User: The target is a cystatin-B-like protein from the loach Misgurnus anguillicaudatus, and the binder is a nanobody.

Target sequence: MASNWSSEKEATPEIQEICNRMKPFAEGSVGLTFSVFIAKQYIFQFNEDTHKMKYSIRVQGQDYYIHLEVAKSPVEELKFINCLLPRTADDPLPHF

Starting nanobody: EVQLVESGGGLVQAGGSLRLSCVASGITLSDFILAWYRQPPGNERDWVATIVVDETFYADSVKGRFTVSRDNAKNTLYLQMNSLEPEDTATYYCWDFFHEIWGQGTLVTVSS

A model of the two together, with the target as the first chain:
Amino acid sequence: MASNWSSEKEATPEIQEICNRMKPFAEGSVGLTFSVFIAKQYIFQFNEDTHKMKYSIRVQGQDYYIHLEVAKSPVEELKFINCLLPRTADDPLPHF
Amino acid sequence: EVQLVESGGGLVQAGGSLRLSCVASGITLSDFILAWYRQPPGNERDWVATIVVDETFYADSVKGRFTVSRDNAKNTLYLQMNSLEPEDTATYYCWDFFHEIWGQGTLVTVSS
Repeated sequence: MASNWSSEKEATPEIQEICNRMKPFAEGSVGLTFSVFIAKQYIFQFNEDTHKMKYSIRVQGQDYYIHLEVAKSPVEELKFINCLLPRTADDPLPHF
Repeated sequence: EVQLVESGGGLVQAGGSLRLSCVASGITLSDFILAWYRQPPGNERDWVATIVVDETFYADSVKGRFTVSRDNAKNTLYLQMNSLEPEDTATYYCWDFFHEIWGQGTLVTVSS
């Protein structure tokens, strides 16, 4: 079972939509409210056996960057995994 | 109204080729995860191929024979199927991962 992460991609409106759906979960996990939550770049991993997608997304906040980790499969809804902050624009997106 | 409509199916002899199309309306396909699945008669729906932005993934049974692509200007997903075998006989569906929308399917029959 080989699963490689993609190169960095620029965020799209669809990636921003993922971030918007997951924002309340990210806020709850760290006890904060994000007034700025703009997707910038992402990487993904697609598992050819389970068809599970994992996304690691660089999100621009007001004073720092946030790394947002989310997953989805054909049989599961979009799921919040983790939220890492504070990050800088230069911090590499995590593999998870 | 959001819809995916597949076309291009038909009867073809083994060794032949077909190109399937999936046209979206009410949504833009350009940046989402798009996939082809197929359902052989009397069987479960099987994964065929997935495209994410510029990366493509294929089931082992179709690697080297099938190519998925998309044309963002036409809001259309394609499946080029070459070297068709009777085992490829199925109804082929396109699928938009995040909107969780299936098309109605297009039947491909491969005769020996």

What does the site look like?

Model: Target strands present a largely hydrophobic surface of F44, F46, M53 and Y55, beside a helix carrying E14, I15 and I18. Nanobody I33, V52, F57 and F97 cover the strands, while F98 meets the helix. In CDR2, D54 and E55 form salt bridges with target K9, and E100 in CDR3 pairs with target K72.

Numbering is sequential along each chain, not by an antibody scheme. All structures and effects here come from computation, not from experiment.

User: What does V53W+W95Y do to the nanobody?

Model: This mutant scores below the starting design, which remains the reference. V53 only grazes target Y42, and W95 rests on target P74. The mutant has no reliable pose, so contacts cannot show which swap is responsible.

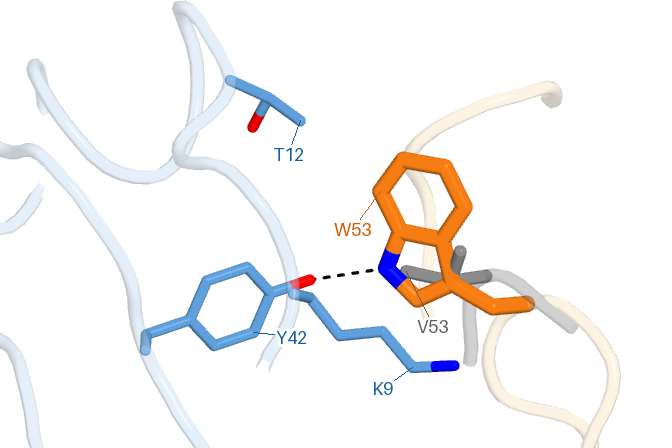
V53W near target K9, T12 and Y42, with the old side chain gray, the new one orange and target residues blue. Only one of the repeated predictions is pictured each time, with dashes for its possible hydrogen bonds; some don't hold up in repeat predictions, and the text doesn't count them.

User: And V53A+W95F, at the same positions?

Model: Predicted affinity rises, and this becomes the reference. A53 in CDR2 now lies against target K9, while F95 in CDR3 gives up the contact with target P74. Nanobody F98 also gains target R21 and L78. Smaller side chains may let the loops settle differently, though neither swap is isolated.

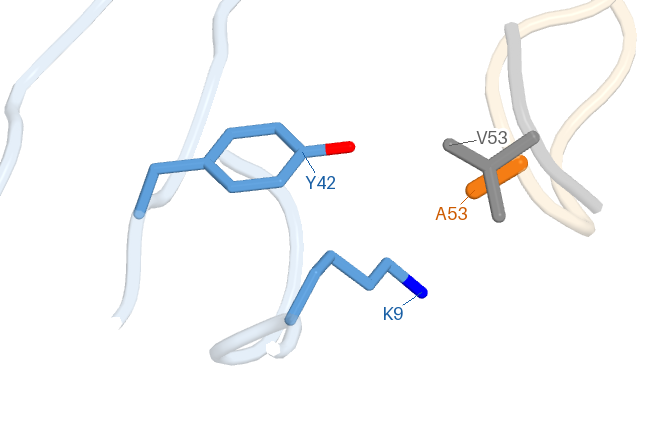
V53A beside target K9 and Y42.

User: What about adding T50K+A53R?

Model: That is predicted to be very damaging. In the reference, T50 touches target F46 and A53 touches target K9. The mutant cannot be placed with confidence, but two new positive charges plausibly suit neither a hydrophobic patch nor a neighboring lysine.

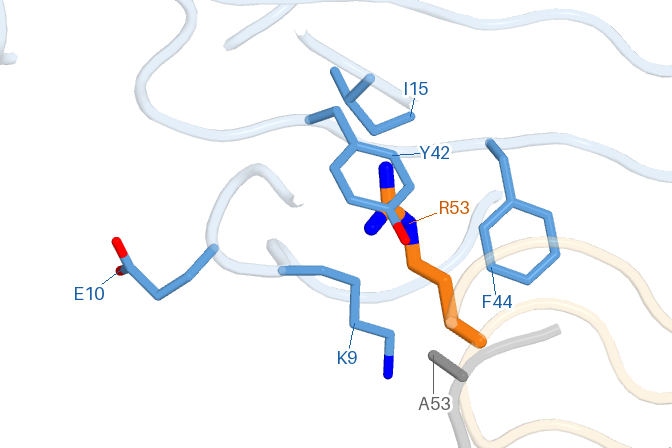
A53R laid onto the reference pose, near target K9, E10 and Y42.

User: How does F98I+E100Q fare in CDR3?

Model: It scores below the reference. F98 spans target E14, E17, I18, R21 and L78, whereas isoleucine reaches only E14 and I18. Q100 hydrogen-bonds to the backbone of target P74 but cannot keep the salt bridge to K72. Either reduced helix coverage or the missing charge could outweigh the new contacts.

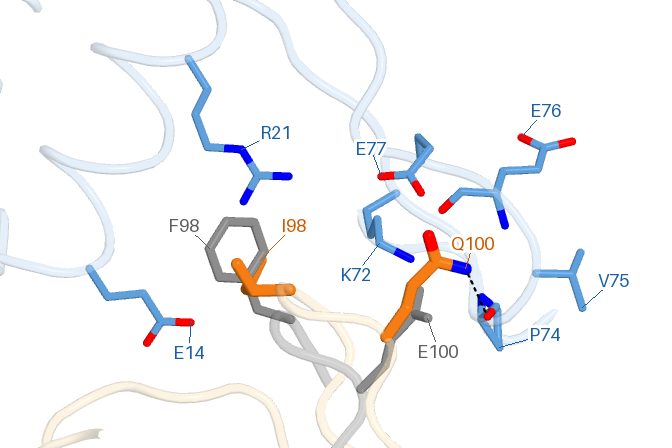
F98I+E100Q with target E14, R21, K72 and P74.

User: What happens with D31W+F98K?

Model: Predicted affinity falls sharply, and no dependable pose emerges. D31 in CDR1 ordinarily sits against target T12 and P13, where tryptophan may be too bulky. Lysine at 98 removes the ring covering target I18 and could bring a like charge near R21.

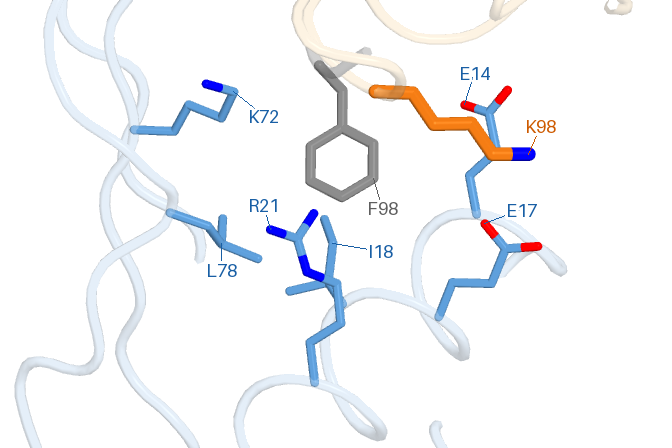
F98K among target E14, E17, I18 and R21.

User: And I33H+T50V+A53K?

Model: These swaps are expected to hurt badly. Reference I33 contacts target E14, M53 and Y55, with T50 on target F46 and A53 on target K9. The new geometry is uncertain, so repulsion between nanobody K53 and target K9 is only one possible cause.

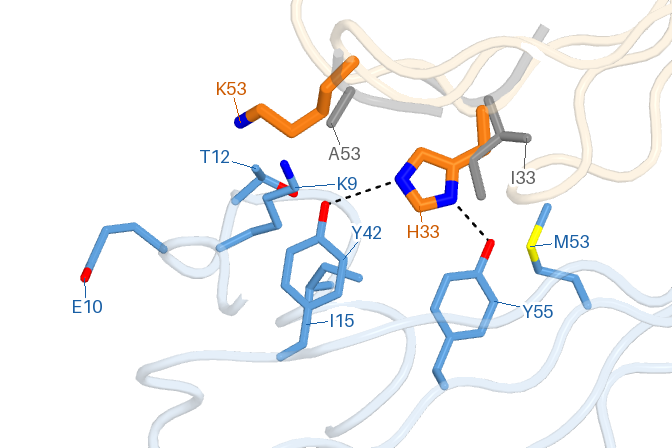
I33H+A53K with target K9, M53 and Y55.

User: What is predicted for F32Y+F97D?

Model: The pair is predicted to be damaging. F32 merely brushes target E14, and Y32 finds no lasting partner. D97 trades the ring's packing on target M53, K72, S73 and P74 for a salt bridge to K72 and a hydrogen bond to the V75 backbone. This suggests that polar bonds may not repay the lost aromatic packing.

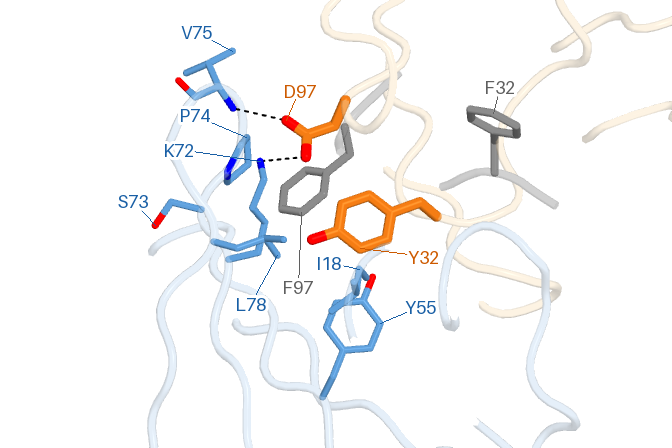
F32Y+F97D with target Y55, K72, P74 and V75.

User: How about A53Q+F57H+F98R?

Model: This mutant scores far below the reference and lacks a trustworthy pose. It puts polar side chains at three packing positions: A53 on target K9, F57 on target F44, F46 and E48, and F98 on the helix. Losing that much hydrophobic surface at once is a plausible cause.

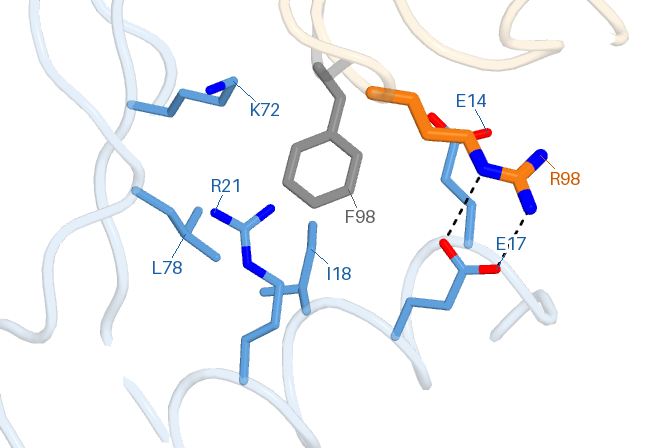
F98R near target E14, E17, I18 and R21.

User: What does D31S+F98Y do?

Model: Predicted affinity falls. S31 loses the packing on target T12 and P13 and only skims E14. Y98 keeps the helix contacts but no longer reaches target L78. The cost could lie in either loop, so the added hydroxyl alone cannot be blamed.

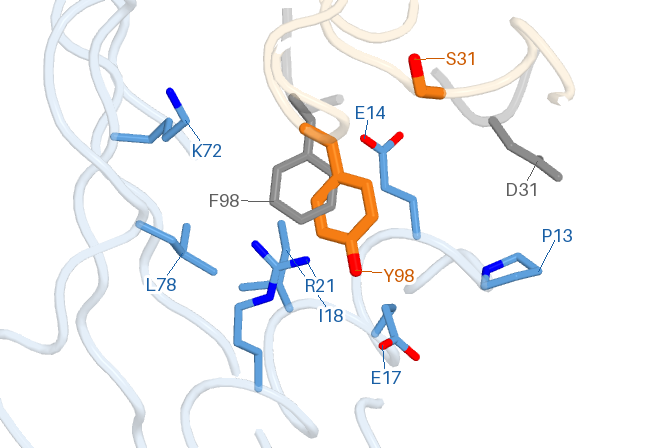
D31S+F98Y with target P13, E14, I18 and L78.

User: And I33N+T50Y+E100D?

Model: The combination is predicted to be tolerated, scoring about level, so the reference stays. N33 replaces hydrophobic packing with a hydrogen bond to target Y55. Y50 keeps target F46 and adds M53, and D100 preserves the salt bridge to target K72. Gains and losses appear to balance.

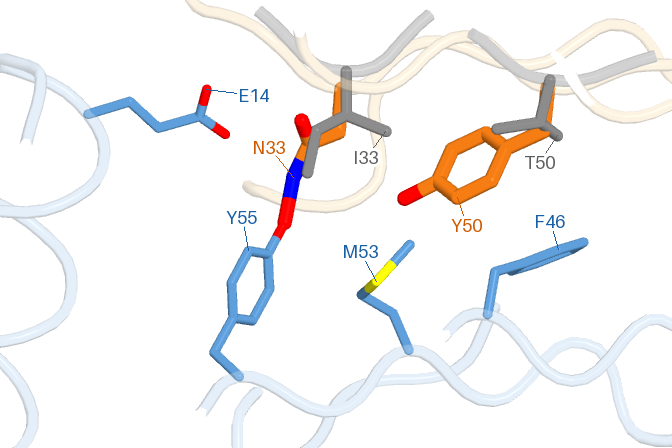
I33N+T50Y with target E14, F46, M53 and Y55.

User: What comes of I33G+E55D+F57I?

Model: Predicted affinity rises greatly, making this the new reference. G33 gives up nearly all of isoleucine's contacts, but its neighbor F32 now packs against target I15 and I18 and makes a backbone hydrogen bond to target Y55. Nanobody D55 keeps the salt bridge to target K9 and also packs against it. I57 retains target F44, exchanging F46 and E48 for S3.

Removing the side chain at 33 may let CDR1 move closer, although the three swaps share the credit. The gain comes despite losing a salt bridge between framework K63 and target E48.

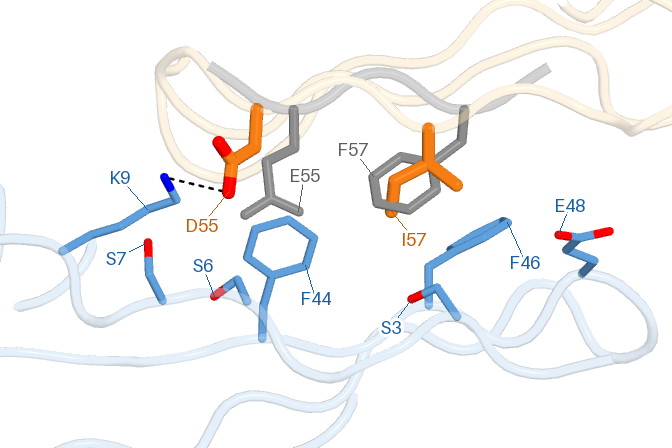
E55D+F57I with target S3, K9, F44 and F46.

User: From there, what about F32W+F97K+F98D?

Model: It is expected to hurt severely, with no convincing pose. F97 on target M53, S73 and P74 and F98 on the helix both give way to charged residues, and D98 would probably face acidic target E14 and E17. Tryptophan may also crowd the space F32 fills by target I15 and Y55.

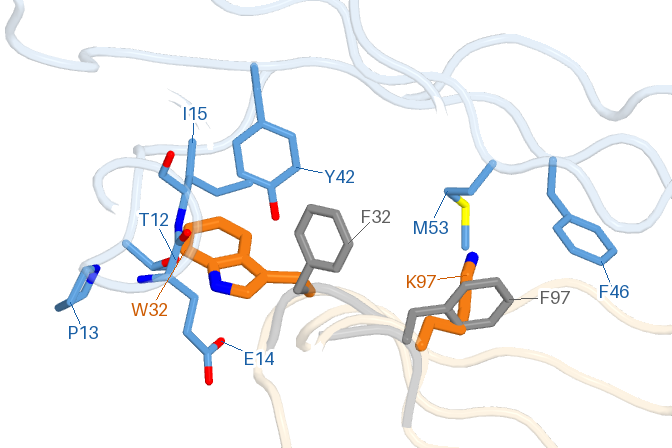
F32W+F97K laid onto the reference pose, near target E14, I15, F46 and M53.

User: And F32W+D54W+F97L?

Model: This also scores far below the reference, and its placement is unresolved. Besides enlarging residue 32, it removes the D54 salt bridge to target K9 and the ring lying on target M53 and P74. Both F32W mutants also change F97, so those effects cannot be separated.

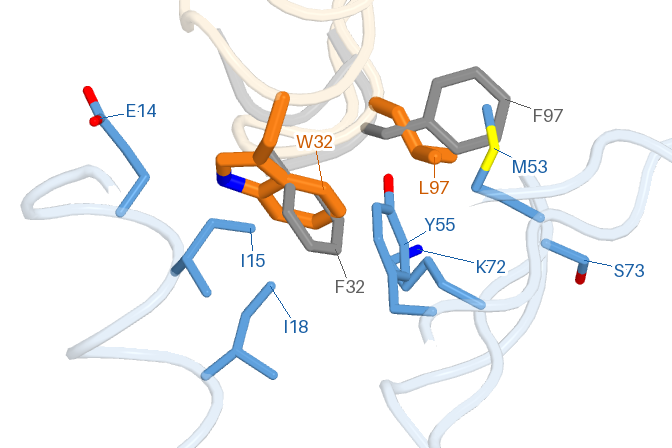
F32W+F97L with target I15, I18, M53 and Y55.

User: How does S30G+F32V fare in CDR1?

Model: It is predicted to be advantageous and is carried forward as the reference. Residue 30 hardly touches target E14 before or after. V32 lets go of target I18 and K72 but keeps I15 and Y55, including the backbone hydrogen bond. Nanobody D31 gains packing and a hydrogen bond with target T12, suggesting that a slimmer loop fits better here.

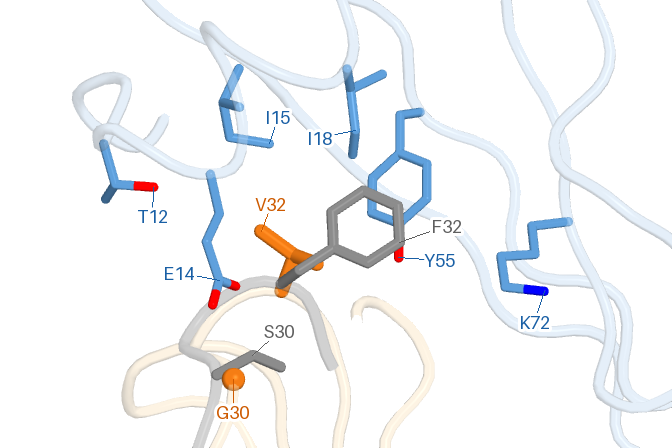
S30G+F32V with target T12, E14, I15 and Y55.

User: What about G30L+D54E?

Model: Predicted affinity falls steeply. L30 packs against target E14, but neighboring D31 loses its hydrogen bonds to target T12 and E14. E54, though still acidic, loses the salt bridge to target K9. Leucine may displace CDR1, or the longer acid may be poorly aligned, and extra contacts with target F46 do not compensate.

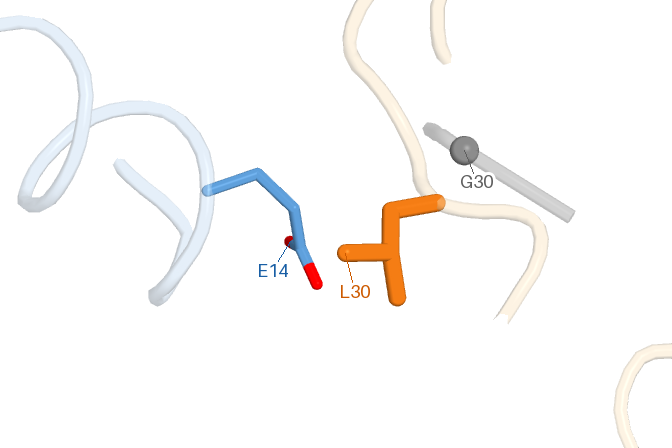
G30L beside target E14.

User: And D54Y+F95S?

Model: It scores about the same, leaving the reference unchanged. Y54 replaces the salt bridge with packing on target K9, T12 and Y42, while S95 loses target P74. The pose shifts, bringing framework Y37 and W47 to P74 and breaking the hydrogen bonds from nanobody D31. The new arrangement seems to offset those losses.

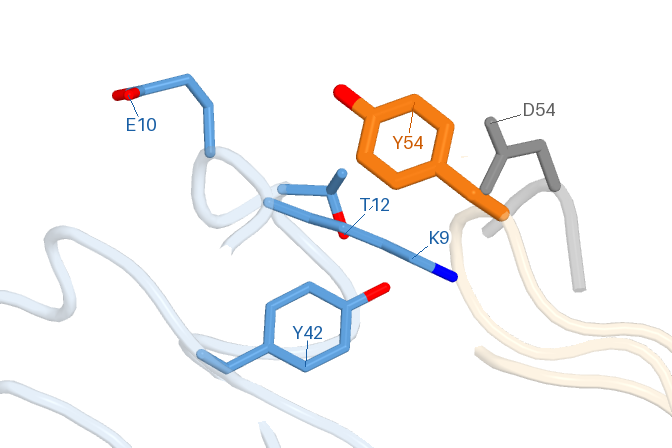
D54Y with the old binder laid onto the new pose, near target K9, T12 and Y42.

User: Which design is best overall?

Model: The one carrying S30G+F32V+I33G+V53A+E55D+F57I+W95F, which scores far above the start and has a confidently predicted interface.

Its sequence: EVQLVESGGGLVQAGGSLRLSCVASGITLGDVGLAWYRQPPGNERDWVATIVADDTIYADSVKGRFTVSRDNAKNTLYLQMNSLEPEDTATYYCFDFFHEIWGQGTLVTVSS

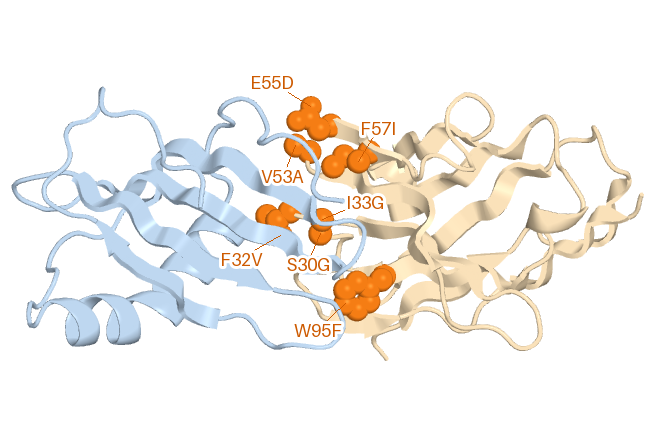
The final complex, with the target pale blue, the nanobody pale orange and side chains that differ from the start as orange spheres.

User: So what does this target want from a binder?

Model: Because swaps always come in groups, preferences at single positions are inferences. The predictions favor a compact CDR1, with glycines at 30 and 33, V32 against target I15 and Y55, and D31 hydrogen-bonded to target T12. In CDR2, they favor small A53 and aspartates at 54 and 55 around target K9, with hydrophobic V52 and I57 on target F44. Tyrosine at 54 is tolerated alongside F95S.

In CDR3, they favor phenylalanine at 97 on target F46, M53 and P74, phenylalanine at 98 along the helix, and an acid at 100 for target K72. Framework Y37 and W47 add aromatic contacts with target H51.

The predictions argue against bulkier side chains at nanobody 30 and 32, large or positive ones at 53, and replacing F97 or F98, since every mutant that changes either ring scores below its reference.